# Substitutions at the interface of a nanobody designed against shikimate kinase

The starting design is a nanobody (VHH) modelled against shikimate kinase from Bacillaceae, with all three CDR loops resting on a patch of helix, strand and loop.

Target sequence: MRKNIVLVGFMGTGKSTVGKLLAEQLNRTFYDMDDVIVEKEGKSVAEIFSTKGERYFREVERKWTINYCTKKENAVVALGGGAFVQAPIREACLAHTEVVLLSLSWETWVERMEELKEGRPLLQEKNVKEIRNLFEERATMYAEAHHRIVTDGFTPEEVTEQIIALLQDEMQE

Starting nanobody: QVQLQESGGGLVQAGGSLRLSCAASGSIRRVNSMTWYRQAPGKQREWVATMLSNGATGYASSVEGRFTLSRDNAKNTVYLQMNSLKPEDTAVYYCNLNQGNKEYWGQGTQVTVSS

In silico complex, binder last:
Amino acid sequence: MRKNIVLVGFMGTGKSTVGKLLAEQLNRTFYDMDDVIVEKEGKSVAEIFSTKGERYFREVERKWTINYCTKKENAVVALGGGAFVQAPIREACLAHTEVVLLSLSWETWVERMEELKEGRPLLQEKNVKEIRNLFEERATMYAEAHHRIVTDGFTPEEVTEQIIALLQDEMQE
Amino acid sequence: QVQLQESGGGLVQAGGSLRLSCAASGSIRRVNSMTWYRQAPGKQREWVATMLSNGATGYASSVEGRFTLSRDNAKNTVYLQMNSLKPEDTAVYYCNLNQGNKEYWGQGTQVTVSS
């Protein structure tokens, strides 16, 4: 039985785009955990926070992320932002799946952030230092992934091909 | 344990060329990528160029068209050909190797471009 493939990384690193391509090329099912949570709860993430609170959301996130990563077969799963920071999720994924970090340098991410600020009021409201602190804090947890793929300067298709090559070599052993 | 040795740095006039080498040795298995970064005095380290294990290359916009990566897989060595050098390219250039989830750094090599 092939292990599920789990994609982690900061927002803007292309997890959903790469995940869809990867699943398509490997003939696997793609799950985006933010979408799964919204579907299971019947509410947006914001609605869950406002009606049931942060603790409830984290419990739901933990429940469904672990379930999809460990119980679904033949899957590629993109984790929501912050999910891999939760120790139970991280430990389950590392034990039972192939965890792939889509890594991006801060400098390249900042270039994308400037392009994305148009139409994104939340990013326009946060200063660069606050976003950098979050980026760096999460990087320490992402470093625990089994594989780190540098995405700077590469298309989603090129990143997908790199992941396939690395995983096929590991499976042949 | 992986060791990285950069070489090829030096002093060159604007418009000139240099070729940097990064040789990897030690416990080398499935290299994910080899990357060049640079850091000028008083500035943050910046990404310059990366070669993925499948041979794909990516470049920072500031060097694209002027810098070219190549490799010798038999020697686990990546080369950075730097043409049309500008004073703004003056920096310590660091080689970085990703293998599994581990990241390895060389000691750096100085490139100085005089006007």
């Amino acid at each position: 039985m092939r292990k599920n493939i789990v994609l982690v990384g900061f927002m803007g690193t292309g997890k959903s785009t790469v995940g869809k391509l990867l699943a398509e090329q490997l003939n696997r099912t793609f799950y985006d955990m933010d979408d799964v949570i919204v579907e299971k709860e019947g509410k947006s993430v914001a609605e869950i926070f406002s009606t049931k609170g942060e603790r409830y959301f984290r419990e739901v996130e933990r429940k469904w992320t672990i379930n999809y990563c460990t119980k679904k077969e033949n899957a590629v799963v993109a984790l929501g932002g912050g999910a891999f920071v939760q120790a139970p999720i991280r430990e389950a994924c590392l034990a039972h799946t192939e965890v792939v970090l889509l890594s991006l340098s801060w400098e390249t991410w900042v270039e994308r952030m400037e392009e994305l600020k148009e139409g994104r009021p939340l990013l326009q409201e946060k200063n660069v230092k606050e976003i950098r602190n979050l980026f760096e804090e999460r990087a320490t947890m992402y470093a625990e992934a089994h594989h780190r793929i540098v995405t700077d300067g590469f298309t989603p298709e090129e990143v997908t091909e790199q992941i396939i090559a690395l995983l096929q070599d590991e499976m042949q052993e | 344990q992986v060791q990285l040795q950069e070489s090829g740095g030096g002093l060159v006039q604007a418009g000139g060329s240099l070729r940097l080498s990064c040789a990897a040795s030690g416990s080398i298995r499935r290299v994910n990528s080899m990357t060049w970064y640079r850091q000028a005095p008083g500035k943050q380290r910046e990404w310059v160029a990366t070669m993925l294990s499948n041979g794909a290359t990516g470049y920072a916009s500031s060097v694209e068209g002027r810098f070219t990566l190549s490799r010798d897989n038999a020697k686990n060595t990546v080369y950075l050909q730097m043409n049309s050098l500008k004073p703004e390219d003056t920096a310590v250039y660091y080689c970085n190797l990703n293998q599994g989830n581990k990241e390895y750094w060389g000691q750096g090599t100085q490139v100085t471009v005089s006007s």

Residues are numbered sequentially along each chain, without an antibody scheme. In CDR2, Thr50, Leu52 and Ala56 gather around target Phe154, while Ser53 hydrogen-bonds to target Gln162. In CDR3, Gly100 and Asn101 pair with the target backbone, and Asn98 and Glu103 engage target Arg148. CDR1 contributes a salt bridge from Arg29 to target Glu173, and contacts from Asn32 to target Arg148, Gln162 and Leu166. Framework residues Gln44 and Trp47 meet target Arg132 and Asp152, respectively.

Every structure and every change in binding described here is computed, not measured. Each candidate is built on, and compared with, the best design so far, called the template.

## A56K

Relative to the template, the predicted binding outcome for A56K is a loss. Binder Ala56 rests against target Phe154, whereas the lysine candidate cannot be placed reliably. A long, charged side chain may fit poorly beside this aromatic ring.

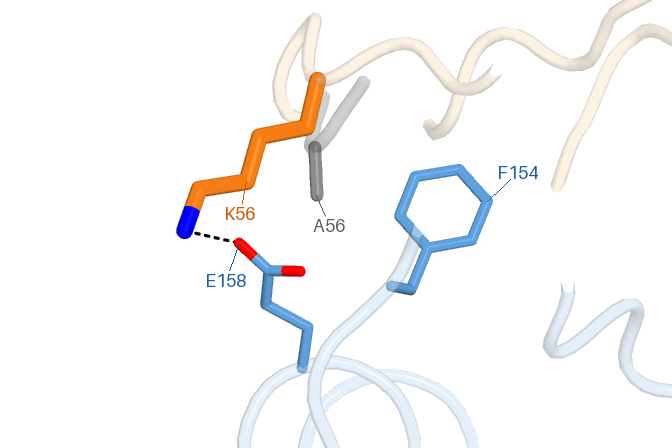
A56K is shown with the old side chain in gray, the new one in orange, and target Phe154 and Glu158 in blue. Here and below, any dashes link polar atoms that lie close in one sampled model; only those that persist from model to model count as bonds in the text.

## N101W

Swapped into the template, N101W is predicted to impair binding. Binder Asn101 hydrogen-bonds to the backbone of target Ala145 and His146. The tryptophan candidate has no dependable pose, so crowding of this loop by the indole is only a possible explanation.

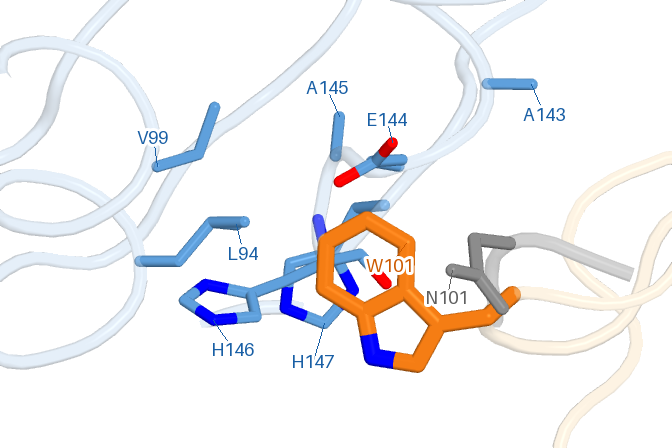
N101W is laid onto the template's pose, near target residues including Glu144, Ala145, His146 and His147.

## E103D

The E103D candidate is predicted to bind better, and it becomes the template. Binder Asp103 keeps the salt bridge to target Arg148, while binder Asn32 loses its contact with target Leu166. The shorter acid may have less flexibility to surrender on pairing, although the contacts alone do not explain the gain.

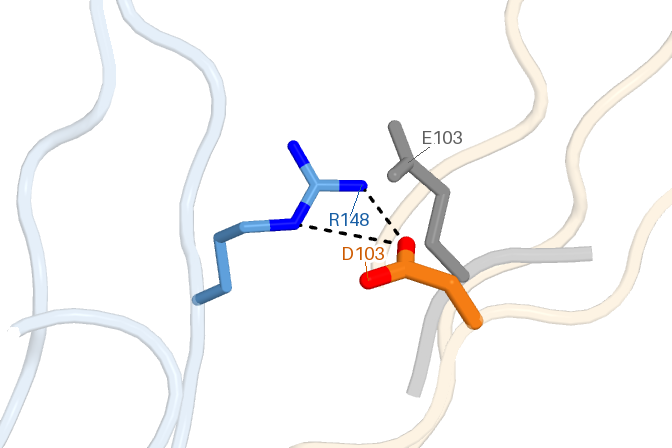
E103D is shown beside target Arg148.

## L52R

The computed outcome for L52R, set against the template, is a large loss of binding. Binder Leu52 lies against target Phe154 and Gln162, and with arginine no trustworthy arrangement emerges. Placing a charge in this largely nonpolar contact is probably costly.

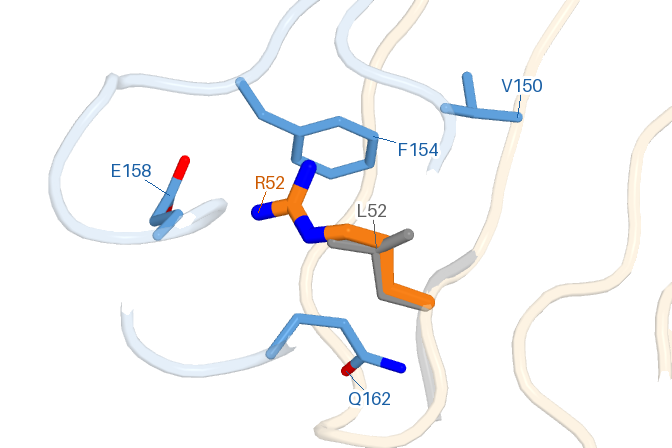
L52R is laid onto the template's pose, with target Val150, Phe154, Glu158 and Gln162.

## G100Y

Introduced into the template, G100Y weakens predicted binding. Binder Gly100 shares a backbone hydrogen bond with target Arg148, but tyrosine finds no lasting partner. Binder Asn101 also loses its backbone bond to target His146, though it gains contact with target His147, and binder Asn32 gains a hydrogen bond to target Gln162. Glycine may permit a loop shape that tyrosine disturbs.

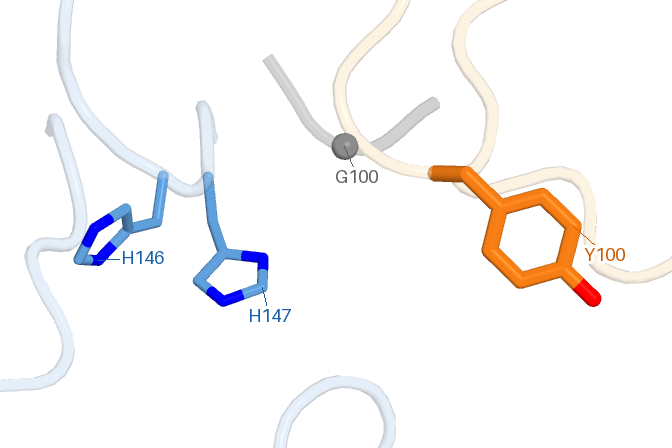
G100Y is shown near target His146 and His147.

## R30N+A56H

For R30N+A56H, the modelled interface binds far worse. In the template, binder Arg30 forms salt bridges with target Asp169 and Glu173, whereas asparagine makes no consistent contact. The nanobody adopts a different pose, in which its residue 56 leaves target Phe154 and, as histidine, hydrogen-bonds to target Asp169 and the Leu166 backbone. Lost charge pairing, added bulk or both could be responsible.

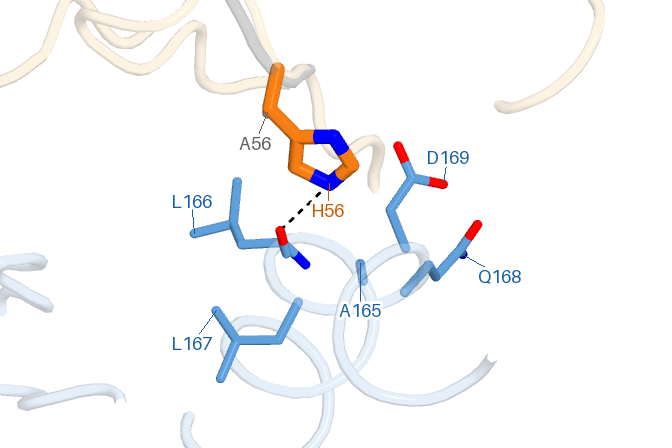
A56H is shown with target Ala165 through Asp169, the old binder laid onto the new pose.

## A56Q+D103Q

Compared with the template, A56Q+D103Q gives a predicted loss of binding. Binder Gln56 still touches target Phe154 and also reaches Glu158. Binder Gln103 stays against target Arg148 but, being neutral, forms no salt bridge. That missing charge is a plausible cause, though the two substitutions are not separated.

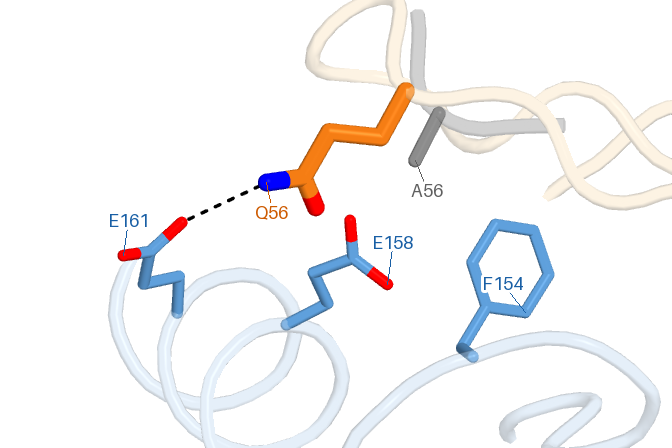
A56Q is shown with target Phe154, Glu158 and Glu161.

## A56I

Placed in the template, A56I is expected to impair binding. Isoleucine keeps the contact with target Phe154 and adds Glu158, yet binder Gly100 and Asn101 lose their backbone bonds to target Arg148 and His146. Extra bulk in CDR2 may shift the nanobody enough to loosen CDR3, in keeping with the poor showing of the other larger residues here.

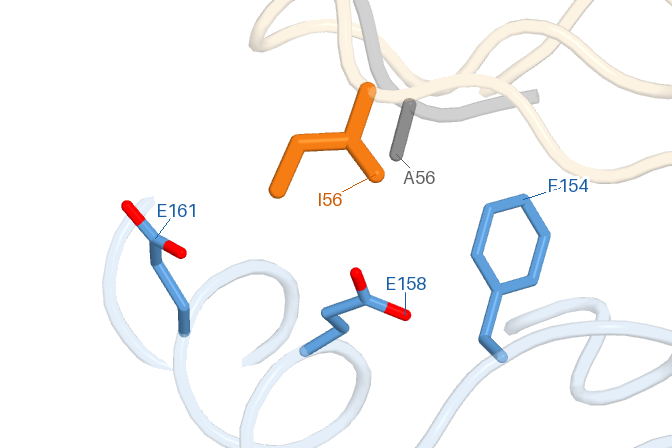
A56I is shown beside target Phe154, Glu158 and Glu161.

## V31S

With V31S, the interface is predicted to bind better, and the substitution is carried forward. Binder Val31 only grazes target Gln162. Serine lies against target Ala165, Leu166 and Asp169, hydrogen-bonding to Asp169 through both backbone and side chain. A small hydroxyl-bearing residue appears to suit this acidic helix.

Elsewhere, binder Leu52 reaches target Glu158 and binder Asn54 bonds to target Glu161. In exchange, binder Arg30 gives up its packing against target Asp169 and its salt bridge to Glu173, and binder Asn32 loses its backbone bond to target Gln162.

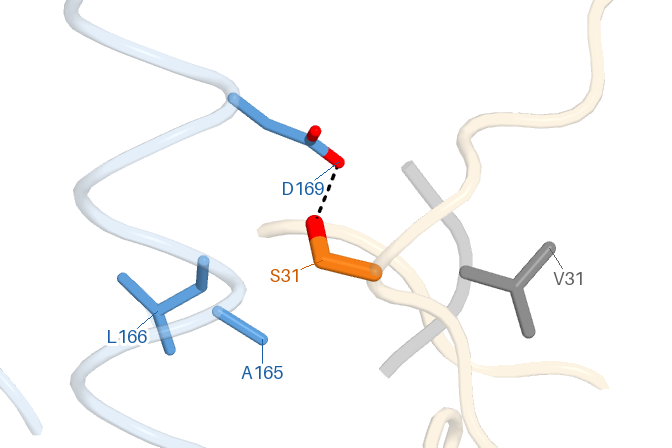
V31S is shown with target Ala165, Leu166 and Asp169, the old binder laid onto the new pose.

## S31F+G100M

The predicted binding outcome for S31F+G100M is a large loss against the template. Neither new side chain holds a stable contact, so the bonds from binder Ser31 to target Asp169 and from binder Gly100 to target Arg148 disappear. CDR2 also loses contacts with target Glu158 and Glu161, while binder Asn32 and Asn101 gain others. Both substitutions trade hydrogen bonds for apparently unused bulk, and either may contribute.

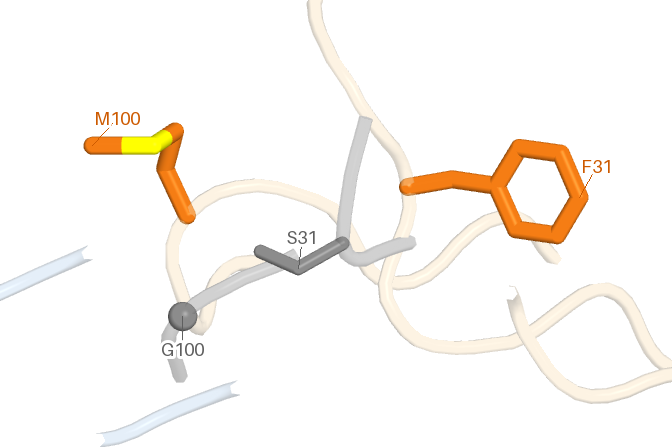
S31F+G100M is shown with the old binder laid onto the new pose and no target residue close enough to draw.

## L52R in the Ser31 background

Swapped into the present template, L52R again severely impairs predicted binding. Like leucine, the arginine touches target Phe154 and Gln162, and it hydrogen-bonds to the backbone of target Val150 and Glu158. However, binder Thr50 leaves target Val150, binder Ser53 loses its backbone bond to target Gln162, and binder Ser31 exchanges a bond to target Asp169 for one to Gln162. The new bonds probably cannot repay burying a charge and unsettling its neighbours.

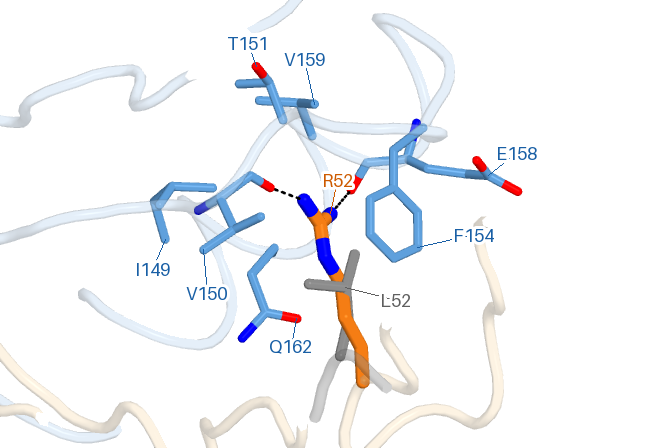
L52R is shown among target residues including Val150, Phe154, Glu158 and Gln162.

## N32A+N54T

The N32A+N54T candidate is computed to bind better and becomes the template. By this stage binder Asn32 only brushes target Gln162, and alanine makes no persistent contact. At binder position 54, threonine replaces a hydrogen bond to target Glu161 with packing against it. Binder Arg30 gains a backbone bond to target Asp169, while binder Ser31 and Leu52 lose contact with target Ala165 and Glu158, respectively. These exchanges do not clearly explain the gain, and neither substitution can be credited alone.

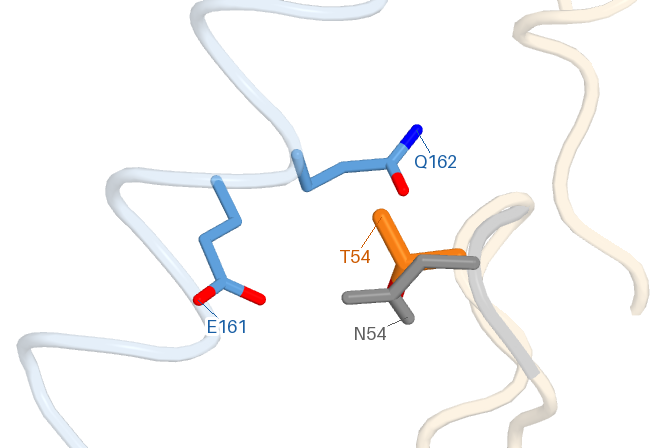
N54T is shown with target Glu161 and Gln162.

## S53D

With the template as the reference, S53D brings a large predicted loss of binding. Binder Ser53 holds target Gln162 through backbone and side-chain hydrogen bonds, whereas aspartate merely skims target Gln162 and Ala165. A carboxylate cannot donate a hydrogen bond as the hydroxyl can, and it may be repelled by the acidic helix.

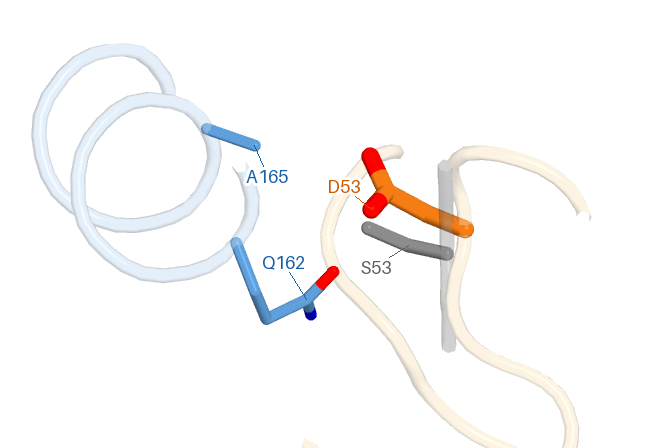
S53D is shown near target Gln162 and Ala165.

## S31Y+T50V

Introduced together, S31Y+T50V sharply reduces predicted binding. Binder Tyr31 still lies against target Leu166 and Asp169 and keeps a backbone bond to Gln162. However, serine's hydrogen bonds to target Asp169 are gone, as is the backbone bond from binder Arg30. Binder Val50 touches target Val150 and Phe154 just as threonine does. The contacts point toward position 31, without excluding a cost at position 50.

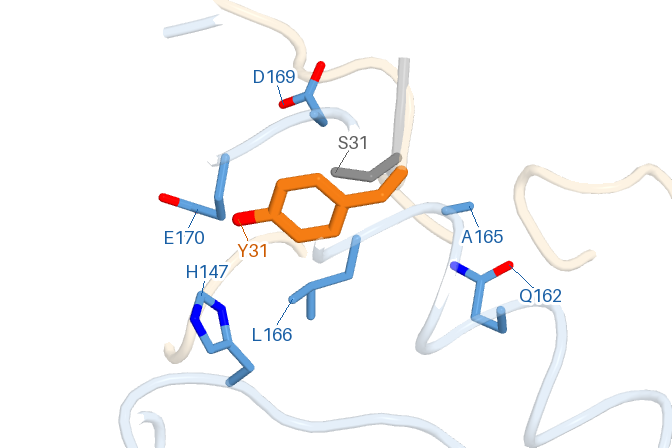
S31Y is shown with target residues including Gln162, Ala165, Leu166 and Asp169.

## N101L+D103Y

For N101L+D103Y, the interface is predicted to bind worse. Leucine stays against target His146 but lacks asparagine's bonds to the target backbone, and tyrosine reduces the salt bridge with target Arg148 to a glancing contact. Binder Tyr37 gains a hydrogen bond to that arginine and CDR1 adds some packing, but binder Arg30 loses its backbone bond to target Asp169. The lost polar pairings seem to outweigh the additions.

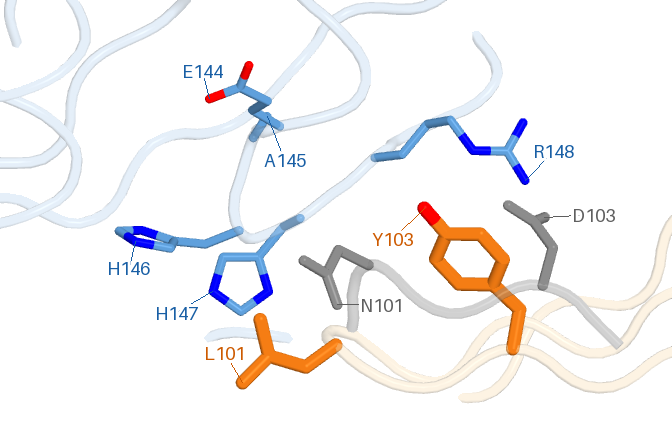
N101L+D103Y is shown along target Glu144 through Arg148.

## R29G+T50H

The modelled binding outcome for R29G+T50H is a loss relative to the template. Glycine removes the salt bridge from binder Arg29 to target Glu173 and scarcely reaches target Asp169. Binder His50 preserves threonine's contacts with target Val150 and Phe154. The lost charge pair is the more visible explanation, though histidine's size may also matter.

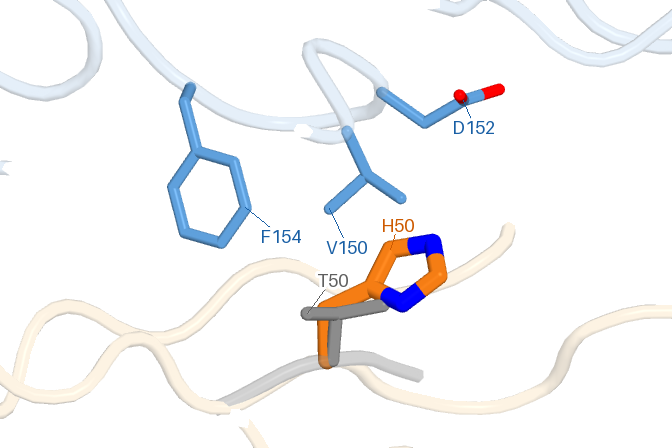
T50H is shown with target Val150, Asp152 and Phe154.

## The resulting design and the target's preferences

The best design overall is V31S+N32A+N54T+E103D. It is predicted to bind far better than the starting nanobody, and its interface is modelled with confidence.

Final sequence: QVQLQESGGGLVQAGGSLRLSCAASGSIRRSASMTWYRQAPGKQREWVATMLSTGATGYASSVEGRFTLSRDNAKNTVYLQMNSLKPEDTAVYYCNLNQGNKDYWGQGTQVTVSS

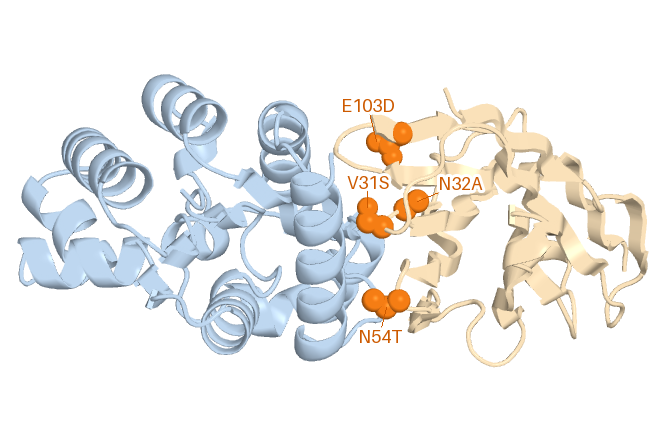
The whole final complex is shown with the target in pale blue, the binder in pale orange, and side chains that differ from the start as orange spheres.

The predictions favor a binder that matches three neighbouring surfaces. At the target's acidic C-terminal end, they favor a small hydrogen-bonding residue at binder position 31, with Arg29 and Arg30 pairing with target Glu173 and Asp169. Candidates that remove either arginine or put an aromatic ring at position 31 fare worse, although each carries a second substitution.

Around target Val150, Phe154 and Gln162, they favor compact, uncharged CDR2 side chains: leucine at 52, serine at 53 and alanine at 56. Arginine at 52, aspartate at 53 and larger residues at 56 are best avoided. Binder Thr50 is retained but never varied alone, and Ala32 and Thr54 are supported only as a pair.

Along target Ala145 to Arg148, they favor glycine at binder position 100, asparagine at 101 to bond with the target backbone, and an acid at 103, preferably aspartate, to pair with target Arg148. Bulky replacements that sacrifice these hydrogen bonds or the salt bridge are disfavored, even when new contacts appear elsewhere.